# Fitting a minibinder to a SycD family chaperone

A tyrosine projects from a helix of the target, a type III secretion chaperone of the SycD family from Gammaproteobacteria. Both helices of a 63-residue minibinder meet it, beside a hydrophobic patch edged with charged residues. Every structure and binding outcome here is a computed prediction, not a measurement.

Target sequence: MKEHEFETLQEYLQQGGSIKMLGDIDQHDLDLLSRYGSQLMNYGDYEGAKRIFYLLMRVDQWNSDYFFALGTCCQQLKQHEEAIFCFSRAGIINIEDPRSPYYAGKSYLEVGNIHYAAKSFQAAIRVCNCHSDNNWDEIAQLAKQALAPLLKEVQDV

Starting binder: MKKLTLRQQSARIFVKYAFIFRFILKDVDGDDDDDDPDVARERIIAWFRRFLGDDDDDDLRRR

Modelled complex:
């Protein structure tokens, strides 16, 4: 490969291009890998599932479902800083999904960051309200339940 | 003839895209720190072997 072709590849990736498109990777193959990753999660093999979703996220960095699944794996492995990063990326990609800020809030709770946990649950509630014609009632209720005791703690400080 | 399991189908996908996936995983393990390159390569190979199923009968035994 000539250096000119290498610079063109870097420009493609810098413009937001994905390895999925560059390598002409079949989406059906990625879906199959994703189902296998989910199967591993169902069996409690979160390390195996994390490796699959990490690979999928690297192949298609614009698929919010891969970041969300990766975040879930990290959260189950108690890797909460990594989980928060993944859920934040998923939320940026898919702003209509309140699950990302909700689960980020849960990881903030696990590390004792009450302030950002409350902000994350509030963000989840706002997303649910902005998209009330979607079926987000359960997430909204869970976020409100998680938020209520945190607001009392913040007020008492 | 039995249908392939999800693990076996996934292993075939790893083989189909091995060059691309190995390149991605090589970036994660990286040789730009103090890690021994031979150790990094073995980790990449072990990663693929876990998903490629080097032992074809293990799928029936619950690998």
């Amino acid at each position: 490969m000539k250096e000119h072709e290498f610079e063109t590849l870097q420009e493609y990736l810098q413009q937001g291009g994905s390895i999925k498109m560059l390598g002409d990777i079949d989406q059906h193959d990625l879906d199959l890998l994703s189902r296998y990753g989910s199967q591993l999660m169902n069996y409690g093999d979160y390390e195996g599932a994390k490796r699959i979703f990490y690979l999928l996220m690297r192949v298609d960095q614009w698929n919010s479902d891969y970041f969300f699944a990766l975040g879930t794996c990290c959260q189950q492995l108690k890797q909460h800083e990594e989980a928060i990063f993944c859920f934040s990326r998923a939320g940026i990609i898919n702003i209509e999904d309140p699950r990302s800020p909700y689960y980020a809030g849960k990881s903030y709770l696990e590390v004792g960051n009450i302030h950002y946990a409350a902000k994350s649950f509030q963000a989840a509630i706002r997303v649910c309200n902005c998209h009330s014609d979607n079926n987000w009632d359960e997430i909204a209720q869970l976020a409100k339940q998680a938020l209520a005791p945190l607001l009392k703690e913040v007020q008492d400080v | 003839m039995k249908k392939l399991t999800l693990r076996q189908q996934s292993a075939r996908i790893f083989v189909k895209y091995a060059f691309i996936f190995r390149f991605i995983l090589k970036d994660v393990d990286g040789d730009d720190d103090d890690d021994d390159p031979d150790v990094a390569r073995e980790r990449i190979i072990a990663w693929f072997r876990r998903f490629l199923g080097d032992d074809d009968d293990d799928d029936l035994r619950r690998r």

Each design makes substitutions in the incumbent, the best binder so far.

## L6→F, I13→F, F21→L, V28→A

On the binder's first helix, L6 touches target R35, Y36 and Q39; I13 touches D29, L32 and L33; F21 touches L33, L55 and V59; and V28 touches Y54. In what direction, if any, do these substitutions move binding?

Prediction: Sharply downward.

No reliable binding pose emerges. All four positions stay hydrophobic, which suggests that shape matters too.

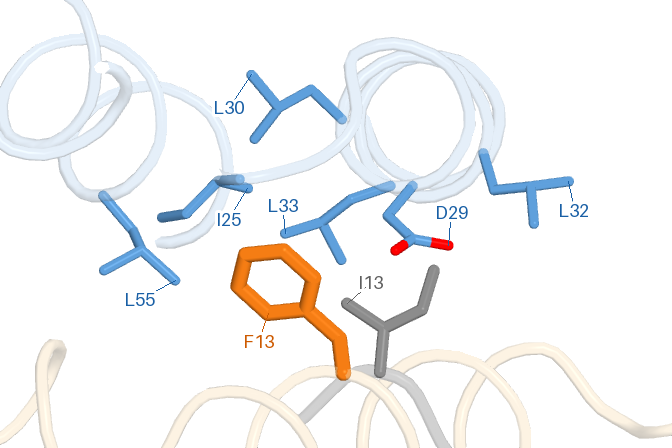
I13→F near target D29, L32 and L33, with the old side chain gray, the new one orange and target residues blue. Each close-up shows one of several predicted models, with close polar atoms joined by dashes; the text goes by what most predictions agree on, which may be fewer bonds.

## L6→T, R7→K, I24→R, R50→Y

Binder L6 and R7 meet target Y36, I24 sits among target I19, L55, R58 and V59, and R50, on the second helix, forms a salt bridge with target D45. Does this version improve on the incumbent?

Prediction: No, binding declines steeply.

The binder has no convincing placement. Arginine at 24 may put charge into a hydrophobic spot beside another arginine.

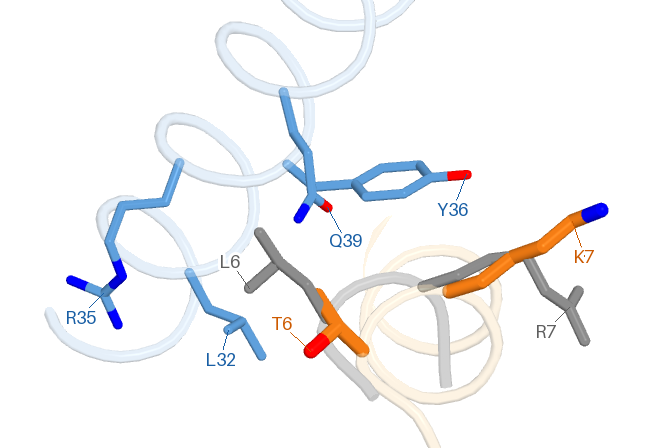
L6→T and R7→K near target L32, R35, Y36 and Q39.

## S10→A, K16→F

Binder S10 rests against target Y36, and K16 forms a salt bridge with target D29. Do these substitutions make a better binder?

Prediction: No, a much worse one.

The pose becomes uncertain. Phenylalanine cannot keep the salt bridge, a plausible cause, though the two changes are not separated.

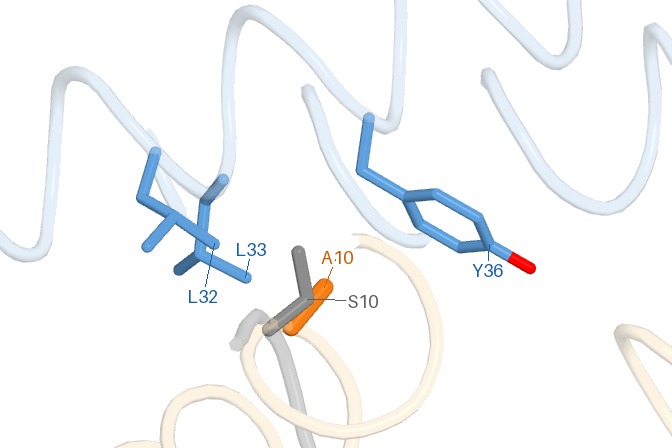
S10→A near target L32, L33 and Y36.

## K16→A, R50→N

Binder K16 pairs with target D29, while R50 pairs with target D45 but lies near the like charge of target R51. What happens to binding?

Prediction: It likely falls a long way.

No dependable pose remains. Losing the salt bridges may cost more than easing the repulsion returns.

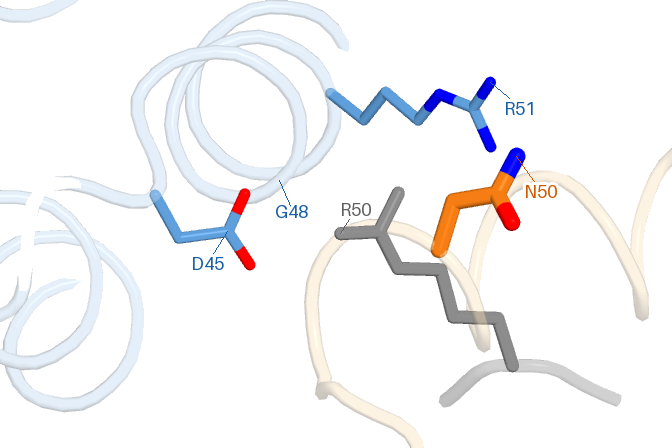
R50→N, laid onto the incumbent's pose, near target D45, G48 and R51.

## Y17→L

Binder Y17 lies against target I25 and D29, hydrogen bonding to D29 and the backbone of D26. Which way, if any, does leucine move binding?

Prediction: Far downward.

This substitution alone leaves the pose in doubt. Leucine has neither ring nor hydroxyl, so tyrosine's combination of packing and hydrogen bonding probably anchors the helix.

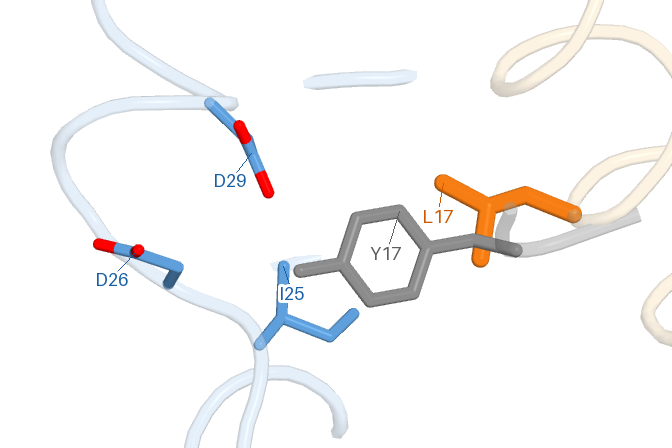
Y17→L, laid onto the incumbent's pose, near target I25, D26 and D29.

## L6→F

Binder L6 nestles against target R35, Y36 and Q39. Compared with the incumbent, does phenylalanine alone improve binding?

Prediction: No, binding declines.

The ring keeps target R35 and Y36 but trades Q39 for L32. Binder R50 loses its salt bridge, and binder L52 replaces F51 against target Y36. The extra bulk seems to disturb the second helix's fit.

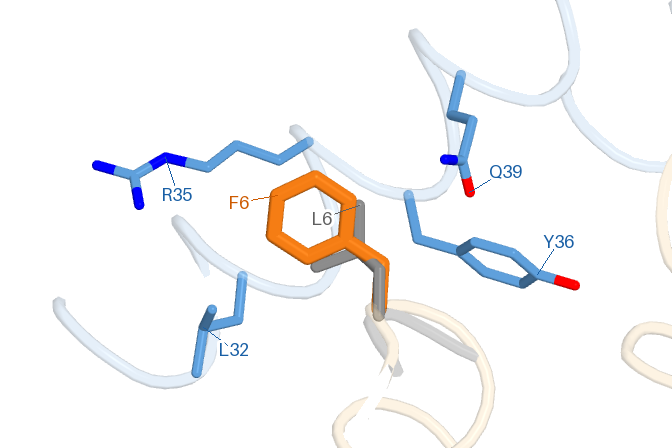
L6→F near target L32, R35, Y36 and Q39.

## Y17→M, F21→N

Binder Y17 hydrogen bonds to target D26 and D29, and F21 covers target L33, L55 and V59. Does this pair make a better binder?

Prediction: No, a far worse one.

There is no trustworthy pose. Methionine presumably forfeits the hydrogen bonds, while polar asparagine is ill suited to a hydrophobic patch.

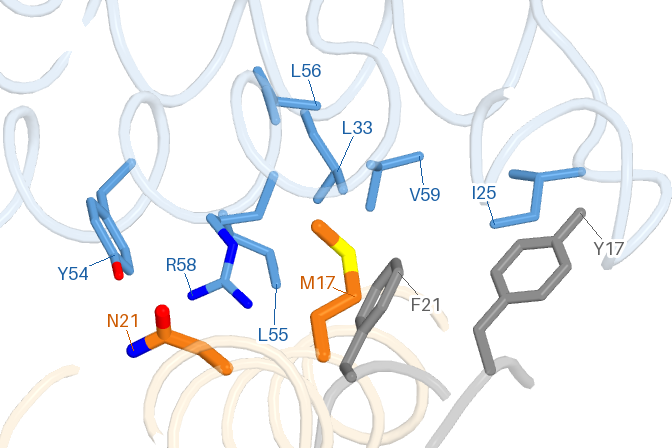
Y17→M and F21→N, laid onto the incumbent's pose, near target I25, L33, L55 and V59.

## I13→Y, V28→I

Binder I13 fits against target D29, L32 and L33, and V28 meets target Y54. What happens to binding in this variant?

Prediction: It likely drops sharply.

The binder's position is unresolved. Tyrosine may be too bulky at 13, as phenylalanine may be, although neither is tested alone.

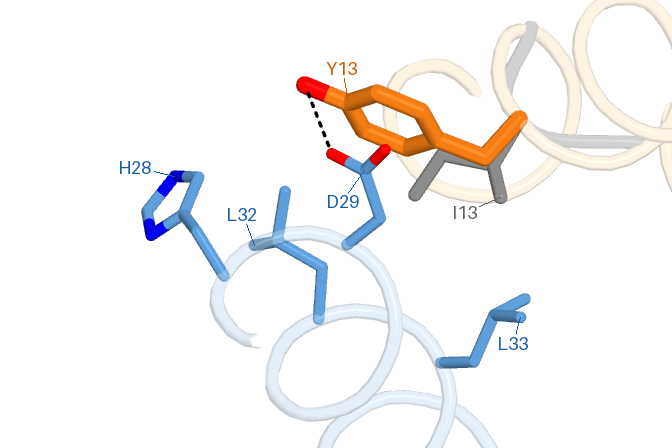
I13→Y near target H28, D29, L32 and L33.

## L6→A, Q9→R, I20→V, F21→Y

Binder L6 lies by target Y36, Q9 by L32, I20 by I25, and F21 by L33, L55 and V59. In what direction, if any, does binding move?

Prediction: Steeply downward.

No clear pose results. Smaller side chains at 6 and 20 may leave gaps, and tyrosine may bring a hydroxyl into nonpolar surroundings.

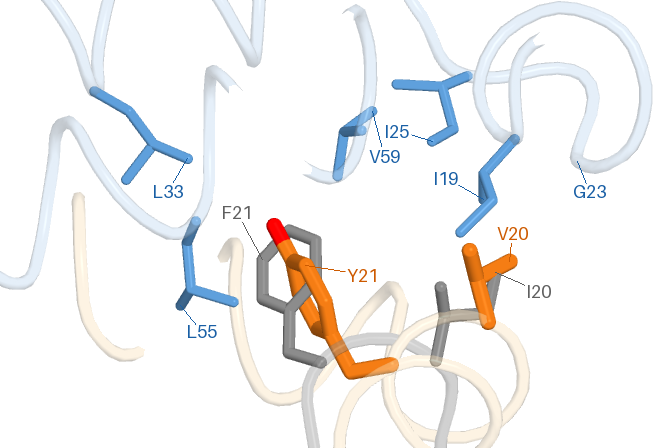
F21→Y and I20→V near target I25, L33, L55 and V59.

## D29→L, L52→F

Neither the binder's own D29, on the first helix, nor its L52, on the second, holds a steady target contact. Does this version improve on the incumbent?

Prediction: Yes, binding improves, and both substitutions are carried forward.

Binder F52 settles among target Y36, L40, G48 and I52. The pose shifts: binder F14 gains target I52 and I20 gains G23, while V28 leaves target Y54 and the salt bridges of binder D27 and R50 disappear. The ring plausibly fills a hydrophobic hollow, though D29→L may also contribute.

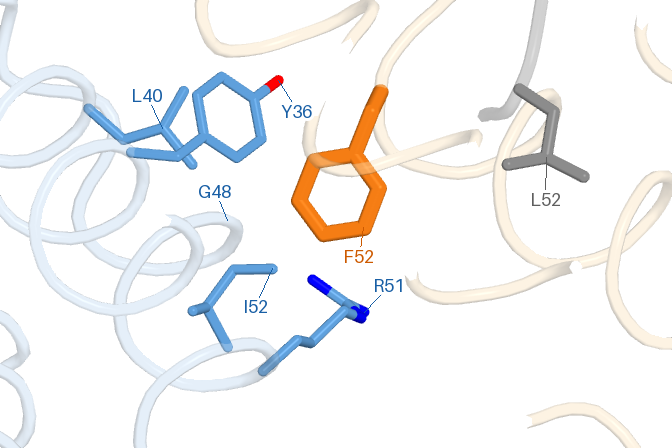
L52→F, with the old binder laid onto the new pose, near target Y36, L40, G48 and I52.

## R22→K, F23→Y, D35→A, F52→W

Binder R22 and F23 have no lasting target contacts, loop residue D35 grazes target K2, and F52 occupies the hollow beside target Y36. Is this a better binder?

Prediction: No, a worse one.

Binder W52 makes no steady contact, and F14 loses target I52. Gains elsewhere, including binder Y23 against target F6 and D27 paired with target R58, do not appear to compensate. Tryptophan may be too large for the hollow.

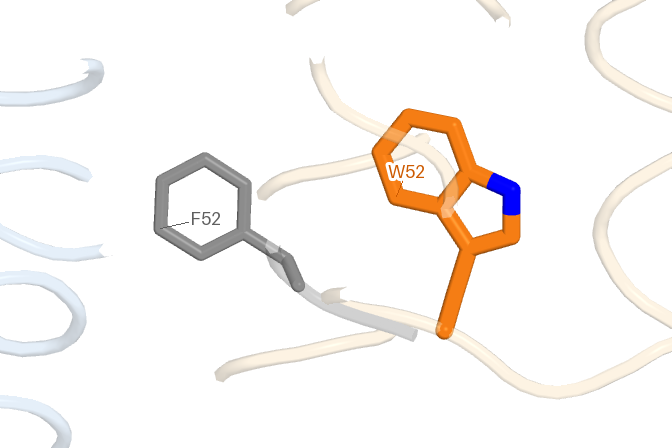
F52→W, with the old binder laid onto the new pose and no target residue close enough to draw.

## L6→F, Y17→Q, F21→D, D35→E

Binder L6 adjoins target Y36, Y17 bonds to target D26 and D29, F21 covers target L33 and L55, and D35 brushes target K2. What happens to binding?

Prediction: It likely plunges.

No credible pose is found. Removing Y17 and placing a charge against leucines are both likely costs, and L6→F is already unfavorable alone in the starting binder.

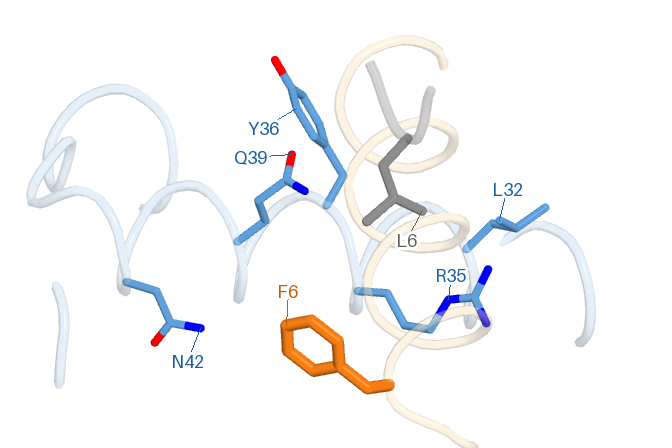
L6→F, laid onto the incumbent's pose, near target R35, Y36 and Q39.

## F51→N

In the incumbent, binder F51 leans on target R51. Which way, if any, does asparagine move binding?

Prediction: Upward, and this design becomes the incumbent.

Binder N51 still touches target R51 and adds a hydrogen bond to it. A smaller side chain may sit more comfortably beside the arginine, and the bond's own contribution is uncertain.

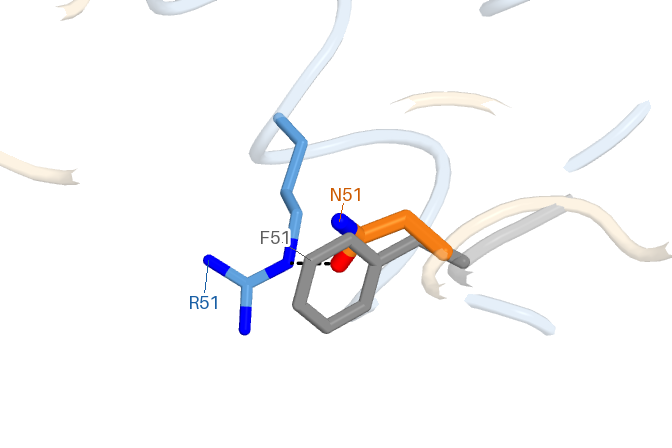
F51→N beside target R51.

## N51→V

Binder N51 both touches and hydrogen bonds to target R51. Does valine improve on it?

Prediction: No, binding is on a par, and N51 stays.

Valine keeps the contact without the hydrogen bond. This suggests that asparagine's advantage over phenylalanine owes more to size than to polarity.

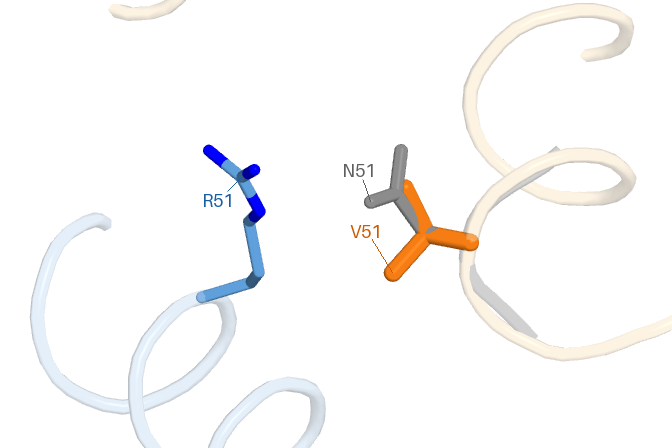
N51→V beside target R51.

## R7→K, S10→A, F21→H, I24→L

Binder R7 and S10 meet target Y36, F21 covers target L33 and L55, and I24 contacts target I19, L55, R58 and V59. Do these substitutions make a better binder?

Prediction: No, a much worse one.

Binder K7 and A10 retain target Y36. However, H21 moves to target I19, and L24 gives up L55 and V59, keeping I19 and making a backbone hydrogen bond with R58. Poorer coverage of the hydrophobic patch is the likely cost.

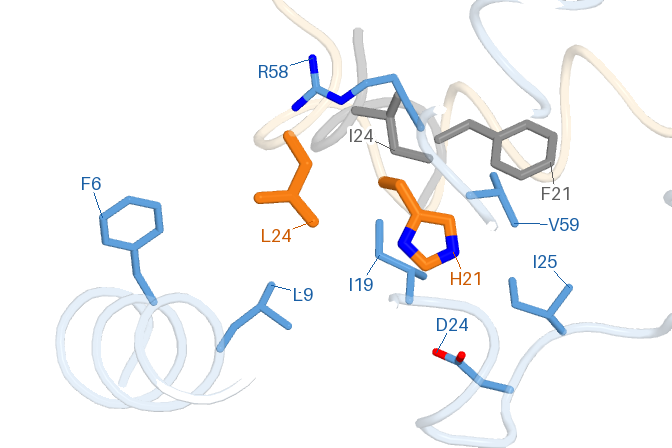
I24→L and F21→H near target I19, I25, R58 and V59.

## S10→K

Binder S10 sits close against target Y36. What happens to binding with lysine here?

Prediction: It likely goes far down.

The binder no longer docks convincingly. A long, charged side chain probably cannot be accommodated where the helices approach so closely.

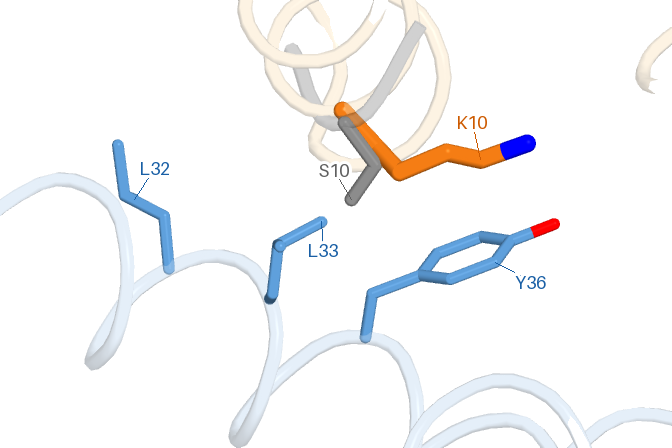
S10→K near target L32, L33 and Y36.

## R7→Y, S10→Y

Binder R7 and S10, a helical turn apart, both touch target Y36. In what direction, if any, do tyrosines move binding?

Prediction: Strongly downward.

Binder Y10 reaches target L32 and Y36, but Y7 has no steady partner, and L6 loses target R35, Y36 and Q39. Bulk at 10 may pry this end of the helix away.

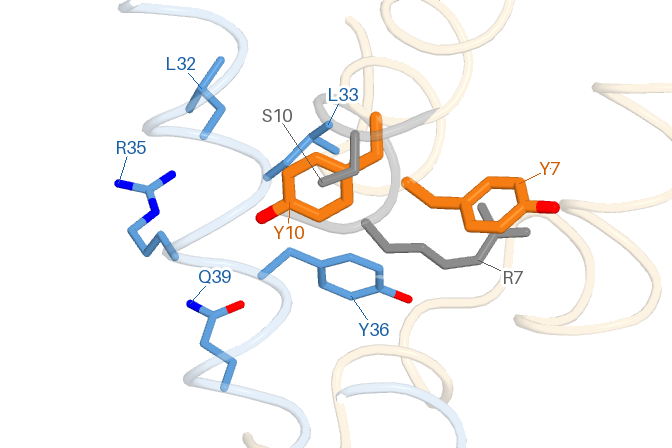
S10→Y and R7→Y near target L32, R35, Y36 and Q39.

## R7→S, I24→V, D27→E, N51→P

Binder R7 meets target Y36, I24 lies in the patch around target L55, D27 skims target Y54, and N51 bonds to target R51. Does this version improve on the incumbent?

Prediction: No, binding declines.

The pose shifts. Binder S7 keeps target Y36 and E27 pairs with target R58, but V24 loses L55, P51 has no steady contact, and F52 loses target G48 and I52. Proline may distort the second helix, and valine may be too short.

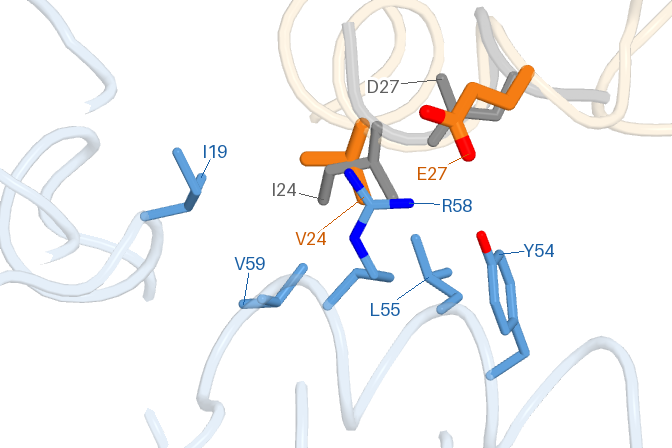
I24→V and D27→E near target I19, Y54, L55, R58 and V59.

## S10→A, A11→G, V28→E, D32→I

Binder S10 touches target Y36, while A11, V28 and loop residue D32 have no steady contacts in the incumbent. Do these substitutions make a better binder?

Prediction: Yes, they do, and all four are kept.

Binder A10 holds target Y36, and E28 forms a salt bridge with target R51, which binder W47 no longer touches. Binder L6 also gains target L32. The charge pair is a plausible reason, though no substitution is isolated.

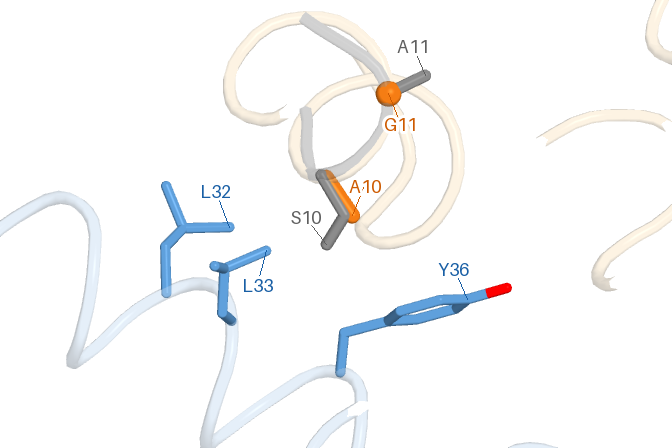
S10→A and A11→G near target L32, L33 and Y36.

## What this target wants

The best design carries S10→A, A11→G, V28→E, D29→L, D32→I, F51→N and L52→F, and is predicted to bind far better than the start.

Final binder: MKKLTLRQQAGRIFVKYAFIFRFILKDELGDIDDDDPDVARERIIAWFRRNFGDDDDDDLRRR

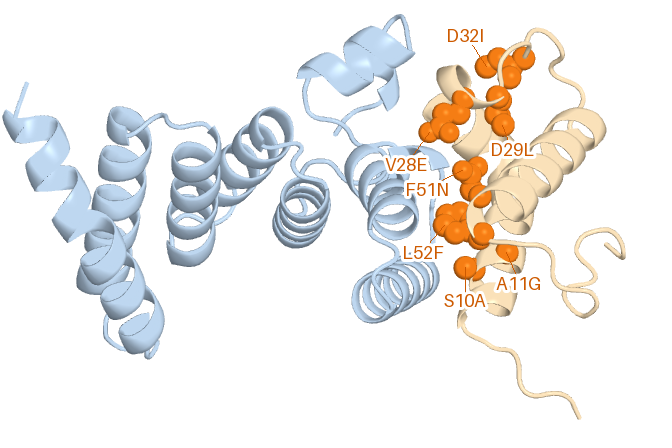
The final complex, with the target pale blue, the binder pale orange and side chains that differ from the start as orange spheres.

The predictions favor a first helix with a closely fitted hydrophobic face: L6 and I13 near target L32, and F14, F21 and I24 around target L55. They favor tyrosine at 17, hydrogen bonding to target D26 and D29, and probably lysine at 16 for its salt bridge. Position 10 calls for something small, serine or alanine, against target Y36.

On the second helix, they favor phenylalanine at 52 for the hollow beside target Y36 and L40, and a compact asparagine or valine at 51. Target R51 also appears to welcome a glutamate from binder position 28.

The predictions disfavor long or bulky side chains at 10, phenylalanine at 6 and loss of Y17. Less certainly, since these changes come only in groups, they also argue against aromatic rings at 13, polar or charged groups at 21 and 24, proline at 51 and tryptophan at 52.